# Shaping a nanobody against a DUF4065 domain protein

The target is a DUF4065 domain-containing protein from the archaeal class Thermoprotei; the sequence used may be a single domain of it.

Target sequence: MSLISLEKLIGYIVSRLGCVHPYRVSRILMLISWRFKEVYNKDLVCFTVEGFEAGYYIPEVSDVIKEGVKKDSCYKRDEVRRCAYYTCGSVDIEDVSIKKIVDSVIEQTKDLGDTDLNRLVIKDPRYNDVLKRKNICT

Starting nanobody (VHH): QVQLQESGGGLVEAGGSLRLSCLGSGLFSDINALGWFRQAPGKEREFVASIFGSDGDTNYADSVKGRFTISRDNAKNTVYLQMSSLKPEDTAVYYCAGITLDDKLVWGQGTQVTVSS

The predicted pose of the binder on its target:
Amino acid sequence: MSLISLEKLIGYIVSRLGCVHPYRVSRILMLISWRFKEVYNKDLVCFTVEGFEAGYYIPEVSDVIKEGVKKDSCYKRDEVRRCAYYTCGSVDIEDVSIKKIVDSVIEQTKDLGDTDLNRLVIKDPRYNDVLKRKNICT
Amino acid sequence: QVQLQESGGGLVEAGGSLRLSCLGSGLFSDINALGWFRQAPGKEREFVASIFGSDGDTNYADSVKGRFTISRDNAKNTVYLQMSSLKPEDTAVYYCAGITLDDKLVWGQGTQVTVSS
């Protein structure tokens, strides 16, 4: 059961990060999901996970961003940097408990590059179970 | 757009060695995680080995530990699988795969490895 729409959460993350690779969004989303579960013992969002021992992707993340760029809606792609950014102003997360977790993860990871961020996720003991299940909470 | 192409497969006697190569074209630097998989006739594709990052973090399936080594040469846009002490059970089509920064999984076309007894 999702407590916030995945599209809204992705939009918030991209709006906070600036021009970002979908790969990075997927890692931040995983960390948010795990942190929220740790704190509240509830699933914040559900999503598909595809990958192997060295890395993964979340199809819903790339779909939301790719479709948004293609439709010229809230997303644009910087073709030189090959990253995507959010164009529809600020996204608000009304629930203070959710916003605190999301903002904490973003702040704690802001100085990590994409490779180090991937390492943080795939070295977590929870990663192997996620790979076997191929999802968070679905 | 990244494309992966495997090579180096062939027929080898049990106990022998082969080195598989996976050449990336396009934006190979956009691939952060690379892996080798294999599919034997009548079986599902299974994980063999993986590598990510510049430090060469590796993982291996239990069935190949100590016999196979994965490595990466970014200057040549290539990942390798050095296979030794080959067994008939290693007979399969071997596939290279990668995860890109656009959050996509890319597969090669496969290369056949046949280990005769």

Numbering is sequential along each chain and follows no antibody scheme. The site centres on the target's aromatic Y23, F52 and Y57, with small A54 and G55 nearby and basic R27, R77, R82 and R119 around them. The nanobody meets it with all three CDR loops and part of its framework.

All structures and binding outcomes here come from prediction rather than experiment. Each mutant is made from, and compared with, the best design so far, called the reference.

## 1. D102E + L105N

In CDR3, D102 forms a salt bridge with target R77, and L105 rests against target Y57. Predicted binding is weaker in the mutant, so the starting design remains the reference.

E102 reaches both target R77 and R82, and N105 still meets target Y57, but binder D103 loses its hydrogen bond to the backbone of target I58. A polar amide may cover the tyrosine ring less well than leucine, although either mutation could be responsible.

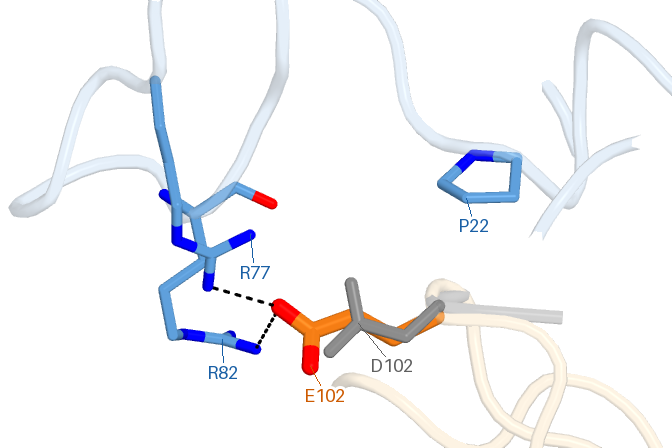
D102E beside target P22, R77 and R82, with the old side chain in gray, the new in orange and target residues in blue. In every panel, a dashed line is a polar contact in that particular model; the description keeps to bonds found in a majority of the models.

## 2. I99N + D103V

I99 of CDR3 lies among target Y23, F52, G55 and Y56. Binder D103 touches target P22, Y23 and Y57, and makes polar links to target S26, R27 and the I58 backbone. With both replaced, predicted binding is far weaker, and the pair is dropped.

N99 hydrogen-bonds to target R27 and the Y56 backbone but leaves target F52, while V103 only grazes target Y57. The new bonds probably fail to repay the loss of a hydrophobic group among aromatic rings, though neither mutation is isolated.

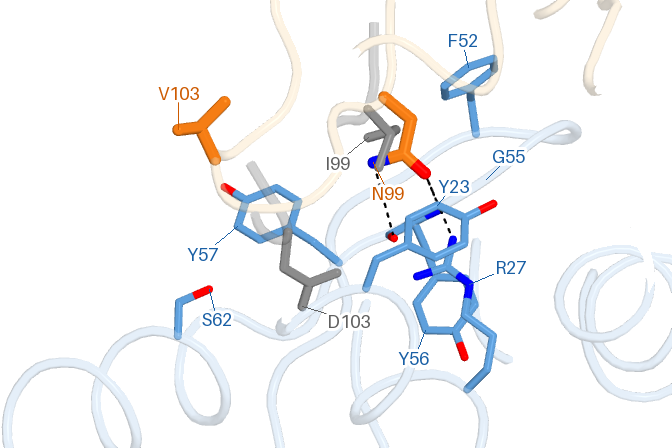
I99N + D103V among target Y23, R27, F52, Y56 and Y57.

## 3. L27R + D30R + G35S

In CDR1, L27 leans on target R82, D30 pairs with its charge, and G35 lies just within reach of target F52. The mutant has weaker predicted binding and is set aside.

R27 of the binder now sits close to target R77 and R82, R30 finds no stable partner, and S35 contacts target F52. Charge repulsion and the missing salt bridge are plausible causes.

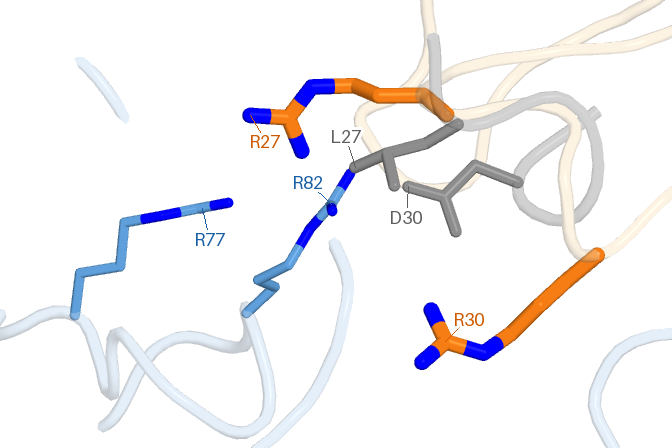
L27R + D30R near target R77 and R82.

## 4. D103G

Binder D103 holds a salt bridge to target R27, hydrogen bonds to target S26 and I58, and contacts with the neighbouring rings. Removing its side chain makes predicted binding stronger, and this mutant becomes the reference.

The G103 backbone hydrogen-bonds to target S62, and binder S50 gains contact with target A54. The aspartate may have cost more in desolvation or loop strain than its interactions returned. A well-connected residue is not necessarily a favorable one.

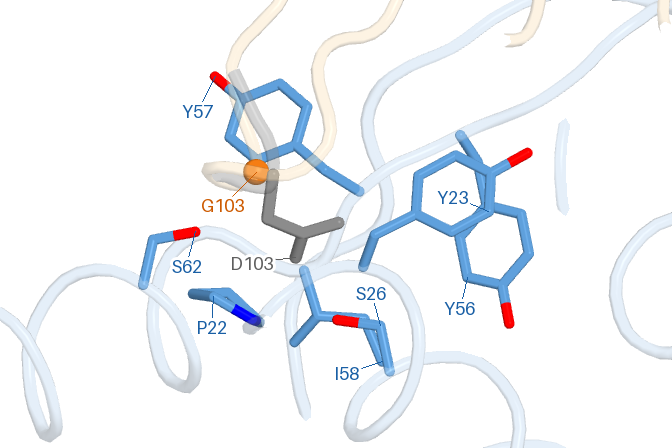
D103G with target P22, Y23, S26, Y57, I58 and S62.

## 5. A33E + L34A + D55N

A33 of CDR1 sits against target A54. The other contacts are marginal: binder L34 with target F52 and A54, and CDR2's D55 with target R119. Predicted binding is about the same, and the reference stands.

E33 adds a salt bridge to target R27 and a hydrogen bond to target Y23, while A34 and N55 offer little contact and binder I99 loses touch with target Y57. Gains and losses may cancel.

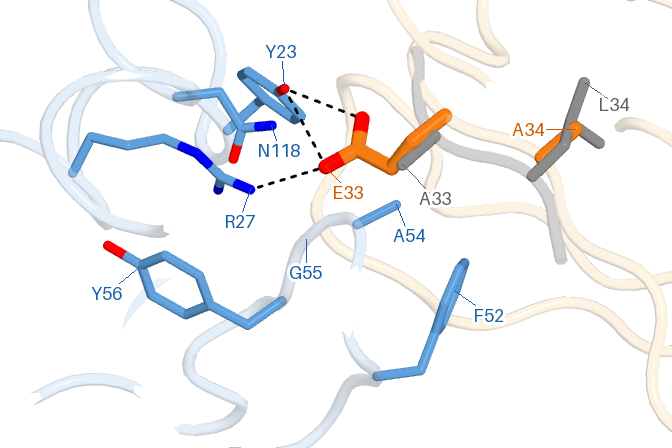
A33E + L34A beside target Y23, R27, F52, A54 and G55.

## 6. N32I + G35L + I51Y

N32 of CDR1 lies against target Y23 and hydrogen-bonds to it; binder G35 and CDR2's I51 skim target F52 and A54, respectively. Far weaker predicted binding rules this mutant out.

The nanobody shifts on the target. I32 meets target Y23 and D114 without the hydrogen bond, L35 and Y51 make little or no contact, and binder A33 and S50 lose their packing. The added bulk may disturb how the nanobody seats around target F52 and A54.

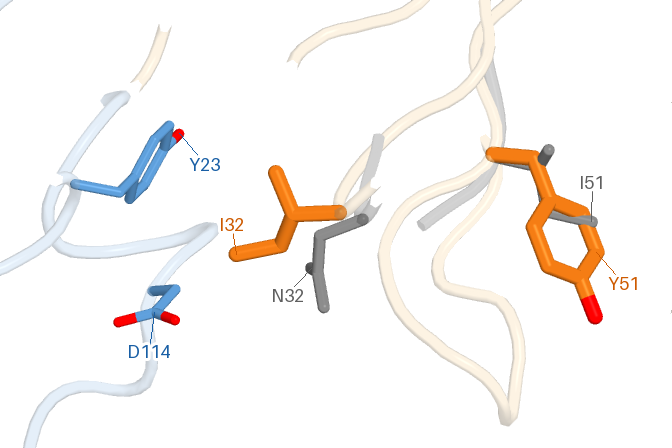
N32I + I51Y with target Y23 and D114, the old binder laid onto the new pose.

## 7. L27Y + F52Q

Binder L27 contacts target R82, while the binder's own F52, in CDR2, covers target A54, T115, R119 and I122. Predicted binding is stronger, and both mutations join D103G in the reference.

Y27 stays against target R82. Q52 contacts target T115 and hydrogen-bonds to target N118, although binder N32 loses its bond to target Y23. An aromatic ring suits an arginine neighbour, and an amide suits a polar helix face, so either change could supply the gain.

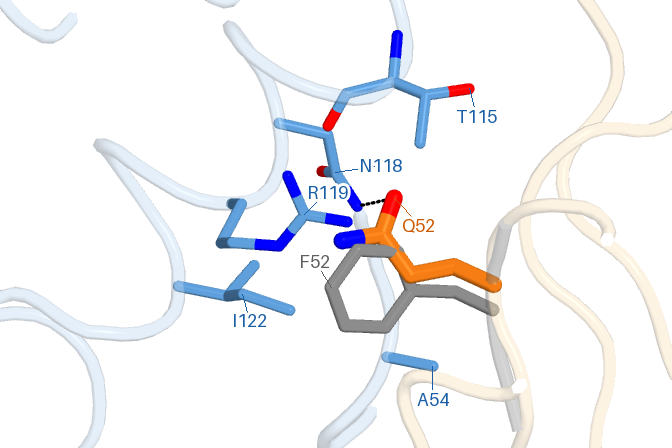
Binder F52Q beside target A54, T115, N118, R119 and I122.

## 8. A33S

Binder A33 rests on target A54. Adding a hydroxyl leaves predicted binding essentially unchanged, so the reference keeps alanine.

S33 hydrogen-bonds to target Y23 and the A54 backbone, and binder N32 regains its bond to target Y23. These bonds may do little more than replace those otherwise made with water.

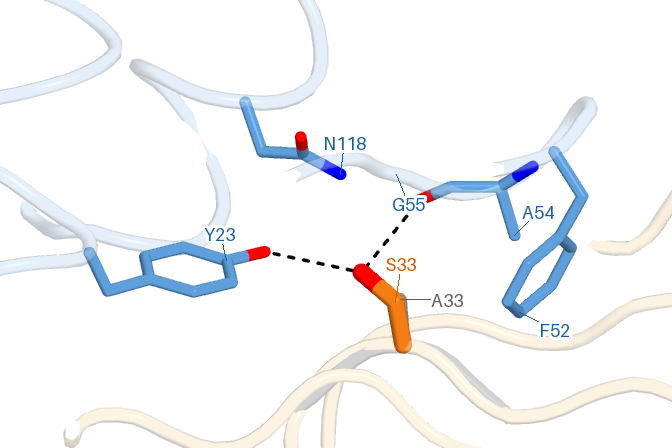
A33S with target Y23, F52, A54 and G55.

## 9. I99P

In the reference, I99 contacts target Y23, F52, G55, Y56 and Y57. Proline makes predicted binding much weaker, and isoleucine stays.

P99 no longer reaches target Y56 or Y57. Its short ring probably fills the space poorly and may also constrain the CDR3 backbone. Together with mutant 2, this suggests that the position needs both hydrophobicity and reach.

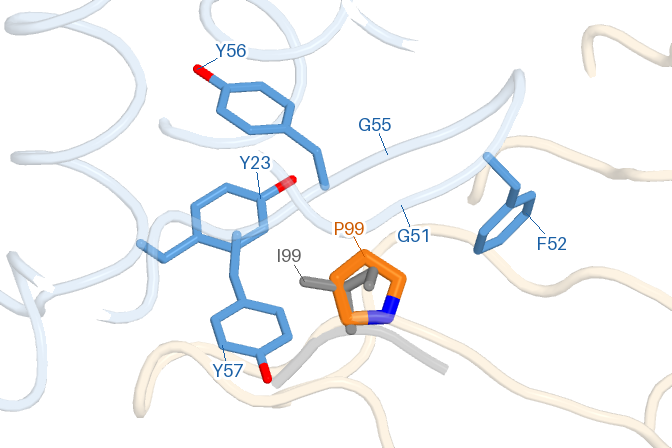
I99P among target Y23, F52, G55, Y56 and Y57.

## 10. L101G + G103F

L101 of CDR3 lies against target H21 and Y23 and shares a main-chain hydrogen bond with the latter; the binder's G103 backbone bonds to target S62. Predicted binding is far weaker, and neither mutation is kept.

The mutant cannot be placed reliably on the target, so its contacts are unknown. Losing the leucine anchor, crowding the glycine position, or both could unseat the loop.

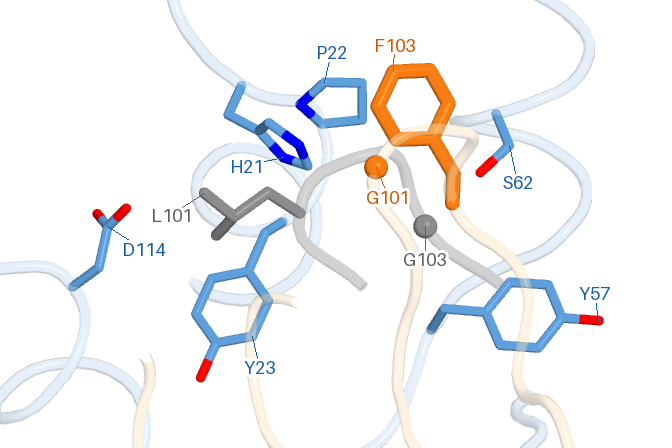
L101G + G103F with target H21, Y23, Y57 and S62.

## 11. D30L + G35Q

Binder D30 supplies the salt bridge to target R82, and G35 brushes target F52. The result is much weaker predicted binding, leaving the reference in place.

L30 scarcely meets target H21 and R82, and binder D102 picks up a bridge to that arginine. Q35 contacts target F52 and bonds to the backbone of target E53 and A54, while binder S50 loses contact with target A54. The lost charge or tighter crowding may outweigh these additions.

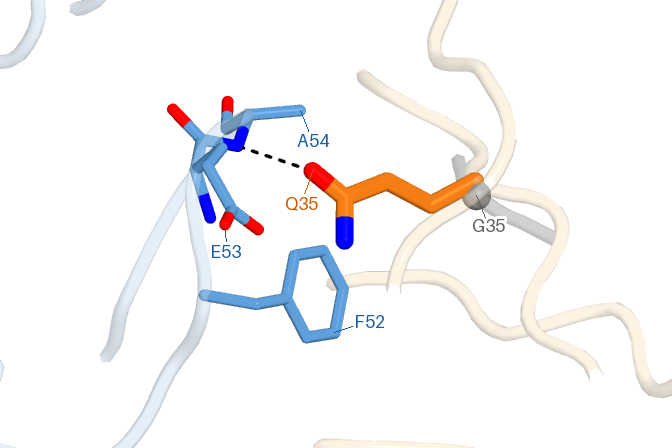
G35Q beside target F52, E53 and A54.

## 12. A33S + K104Y + L105W

Binder A33 touches target A54; in CDR3, K104 grazes target Y57 and L105 lies against target F52 and Y57. This combination gives stronger predicted binding and becomes the reference.

W105 spans target G51, F52 and Y57, Y104 remains peripheral, and S33 forms the bonds seen in mutant 8. Framework F47 also gains contact with target F52. Since A33S alone is neutral, the broad tryptophan ring is the likeliest contributor, but its effect is not isolated.

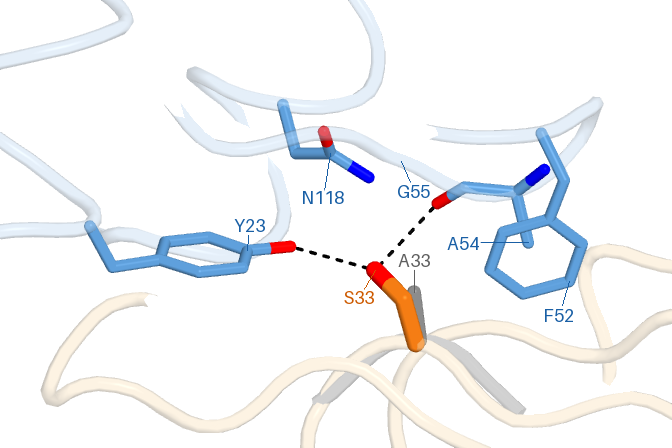
A33S near target Y23, F52, A54 and N118.

## 13. L34N + S50Y + D102S

Binder L34 lightly touches target F52 and A54, S50 of CDR2 abuts target F52, and binder D102 pairs with target R77. Predicted binding turns out far weaker, and the reference is retained.

No dependable arrangement of the complex emerges, so contacts cannot explain the result. Possible causes include a destabilized nanobody core, crowding of target F52 by the new tyrosine, and removal of a complementary charge.

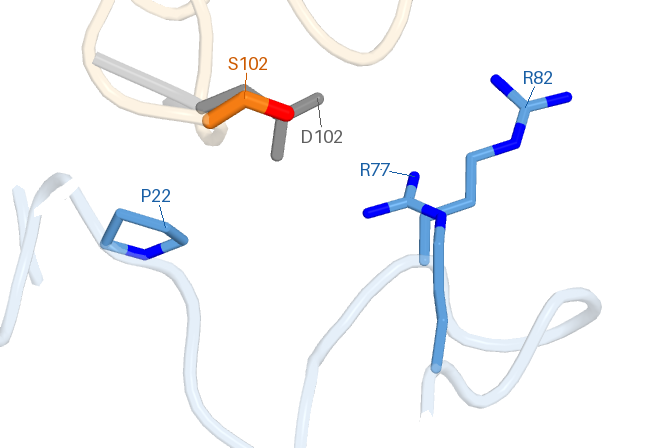
D102S with target P22, R77 and R82.

## 14. N32D + G35P

Binder N32 hydrogen-bonds to target Y23 and T115, while G35 is at the edge of target F52. With these mutations predicted binding is weaker, so they are discarded.

D32 touches target T115 but makes neither bond, and P35 meets target F52. Binder S33 loses its bond to target Y23, and binder Q52 its bonds to target T115 and N118. New CDR2 salt bridges to target R119 and K123 apparently cannot make up for the disrupted network.

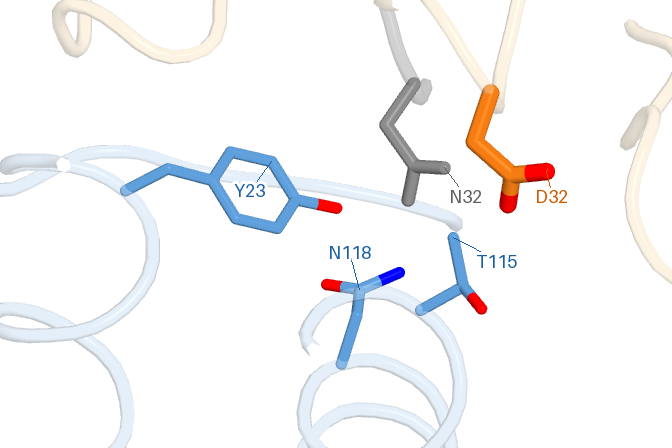
N32D beside target Y23, T115 and N118.

## 15. S33H + T100Y

Binder S33 fits against target F52 and A54, bonding to target Y23 and the A54 backbone; T100 of CDR3 hardly reaches target Y23. Predicted binding is much weaker, and the reference holds.

H33 keeps those bonds and adds one to target N118, but binder N32 and Q52 lose theirs to the helix carrying target T115 and N118. Y100 makes only glancing contact. Histidine may displace its neighbours from that helix; size alone is a doubtful explanation, since mutant 5 tolerates glutamate here, and T100Y may share the blame.

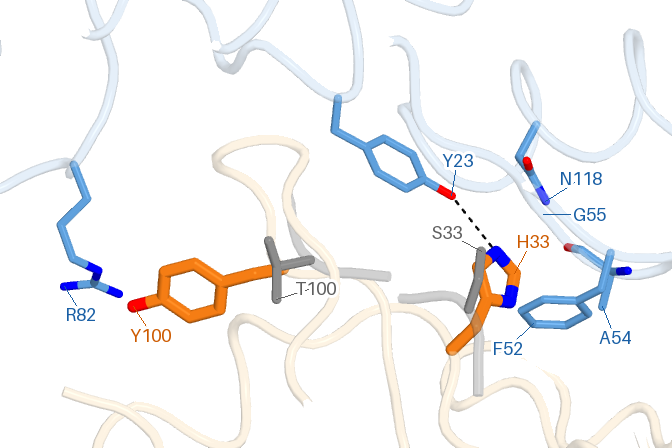
S33H + T100Y with target Y23, A54, R82 and N118.

## What the target wants from a binder

The best design is mutant 12, which carries L27Y + A33S + F52Q + D103G + K104Y + L105W. Its predicted binding is far stronger than that of the start, and its interface is modelled with confidence.

Final sequence: QVQLQESGGGLVEAGGSLRLSCLGSGYFSDINSLGWFRQAPGKEREFVASIQGSDGDTNYADSVKGRFTISRDNAKNTVYLQMSSLKPEDTAVYYCAGITLDGYWVWGQGTQVTVSS

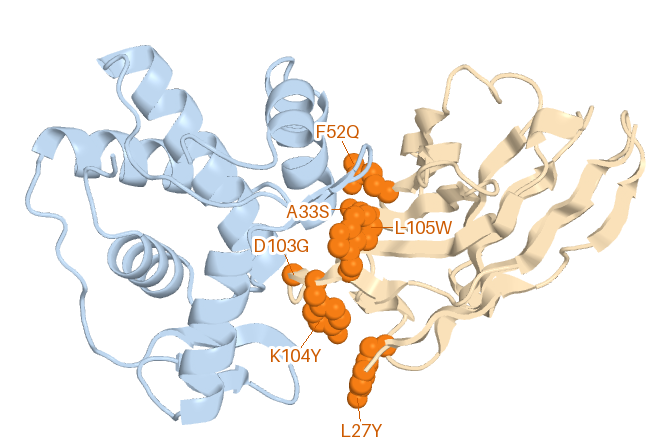
The whole final complex, with the target in pale blue, the binder in pale orange and side chains that differ from the start as orange spheres.

The predictions favor hydrophobic cover for the target's aromatic centre: binder I99 among the rings, L101 against target H21 and Y23, and W105 across target F52 and Y57. Binder F37, F47 and the small S50 complete the surround of target F52. At binder position 103, glycine is preferred to the well-connected aspartate.

Around this centre, they favor acidic binder residues at 30, 57 and 102, facing target R82, R119 and R77, respectively, with an uncharged residue such as tyrosine at 27. Neutral polar side chains at binder 32, 33 and 52 link to target Y23, A54, T115 and N118, though alanine serves about as well at 33 when tested alone.

The predictions clearly disfavor proline at binder 99. Combined mutants, which give less certain evidence, also warn against a polar residue there, positive charge near target R77 and R82, loss of binder N32 or L101, and replacement of binder G35. Extra hydrogen bonds or salt bridges do not by themselves bring stronger predicted binding.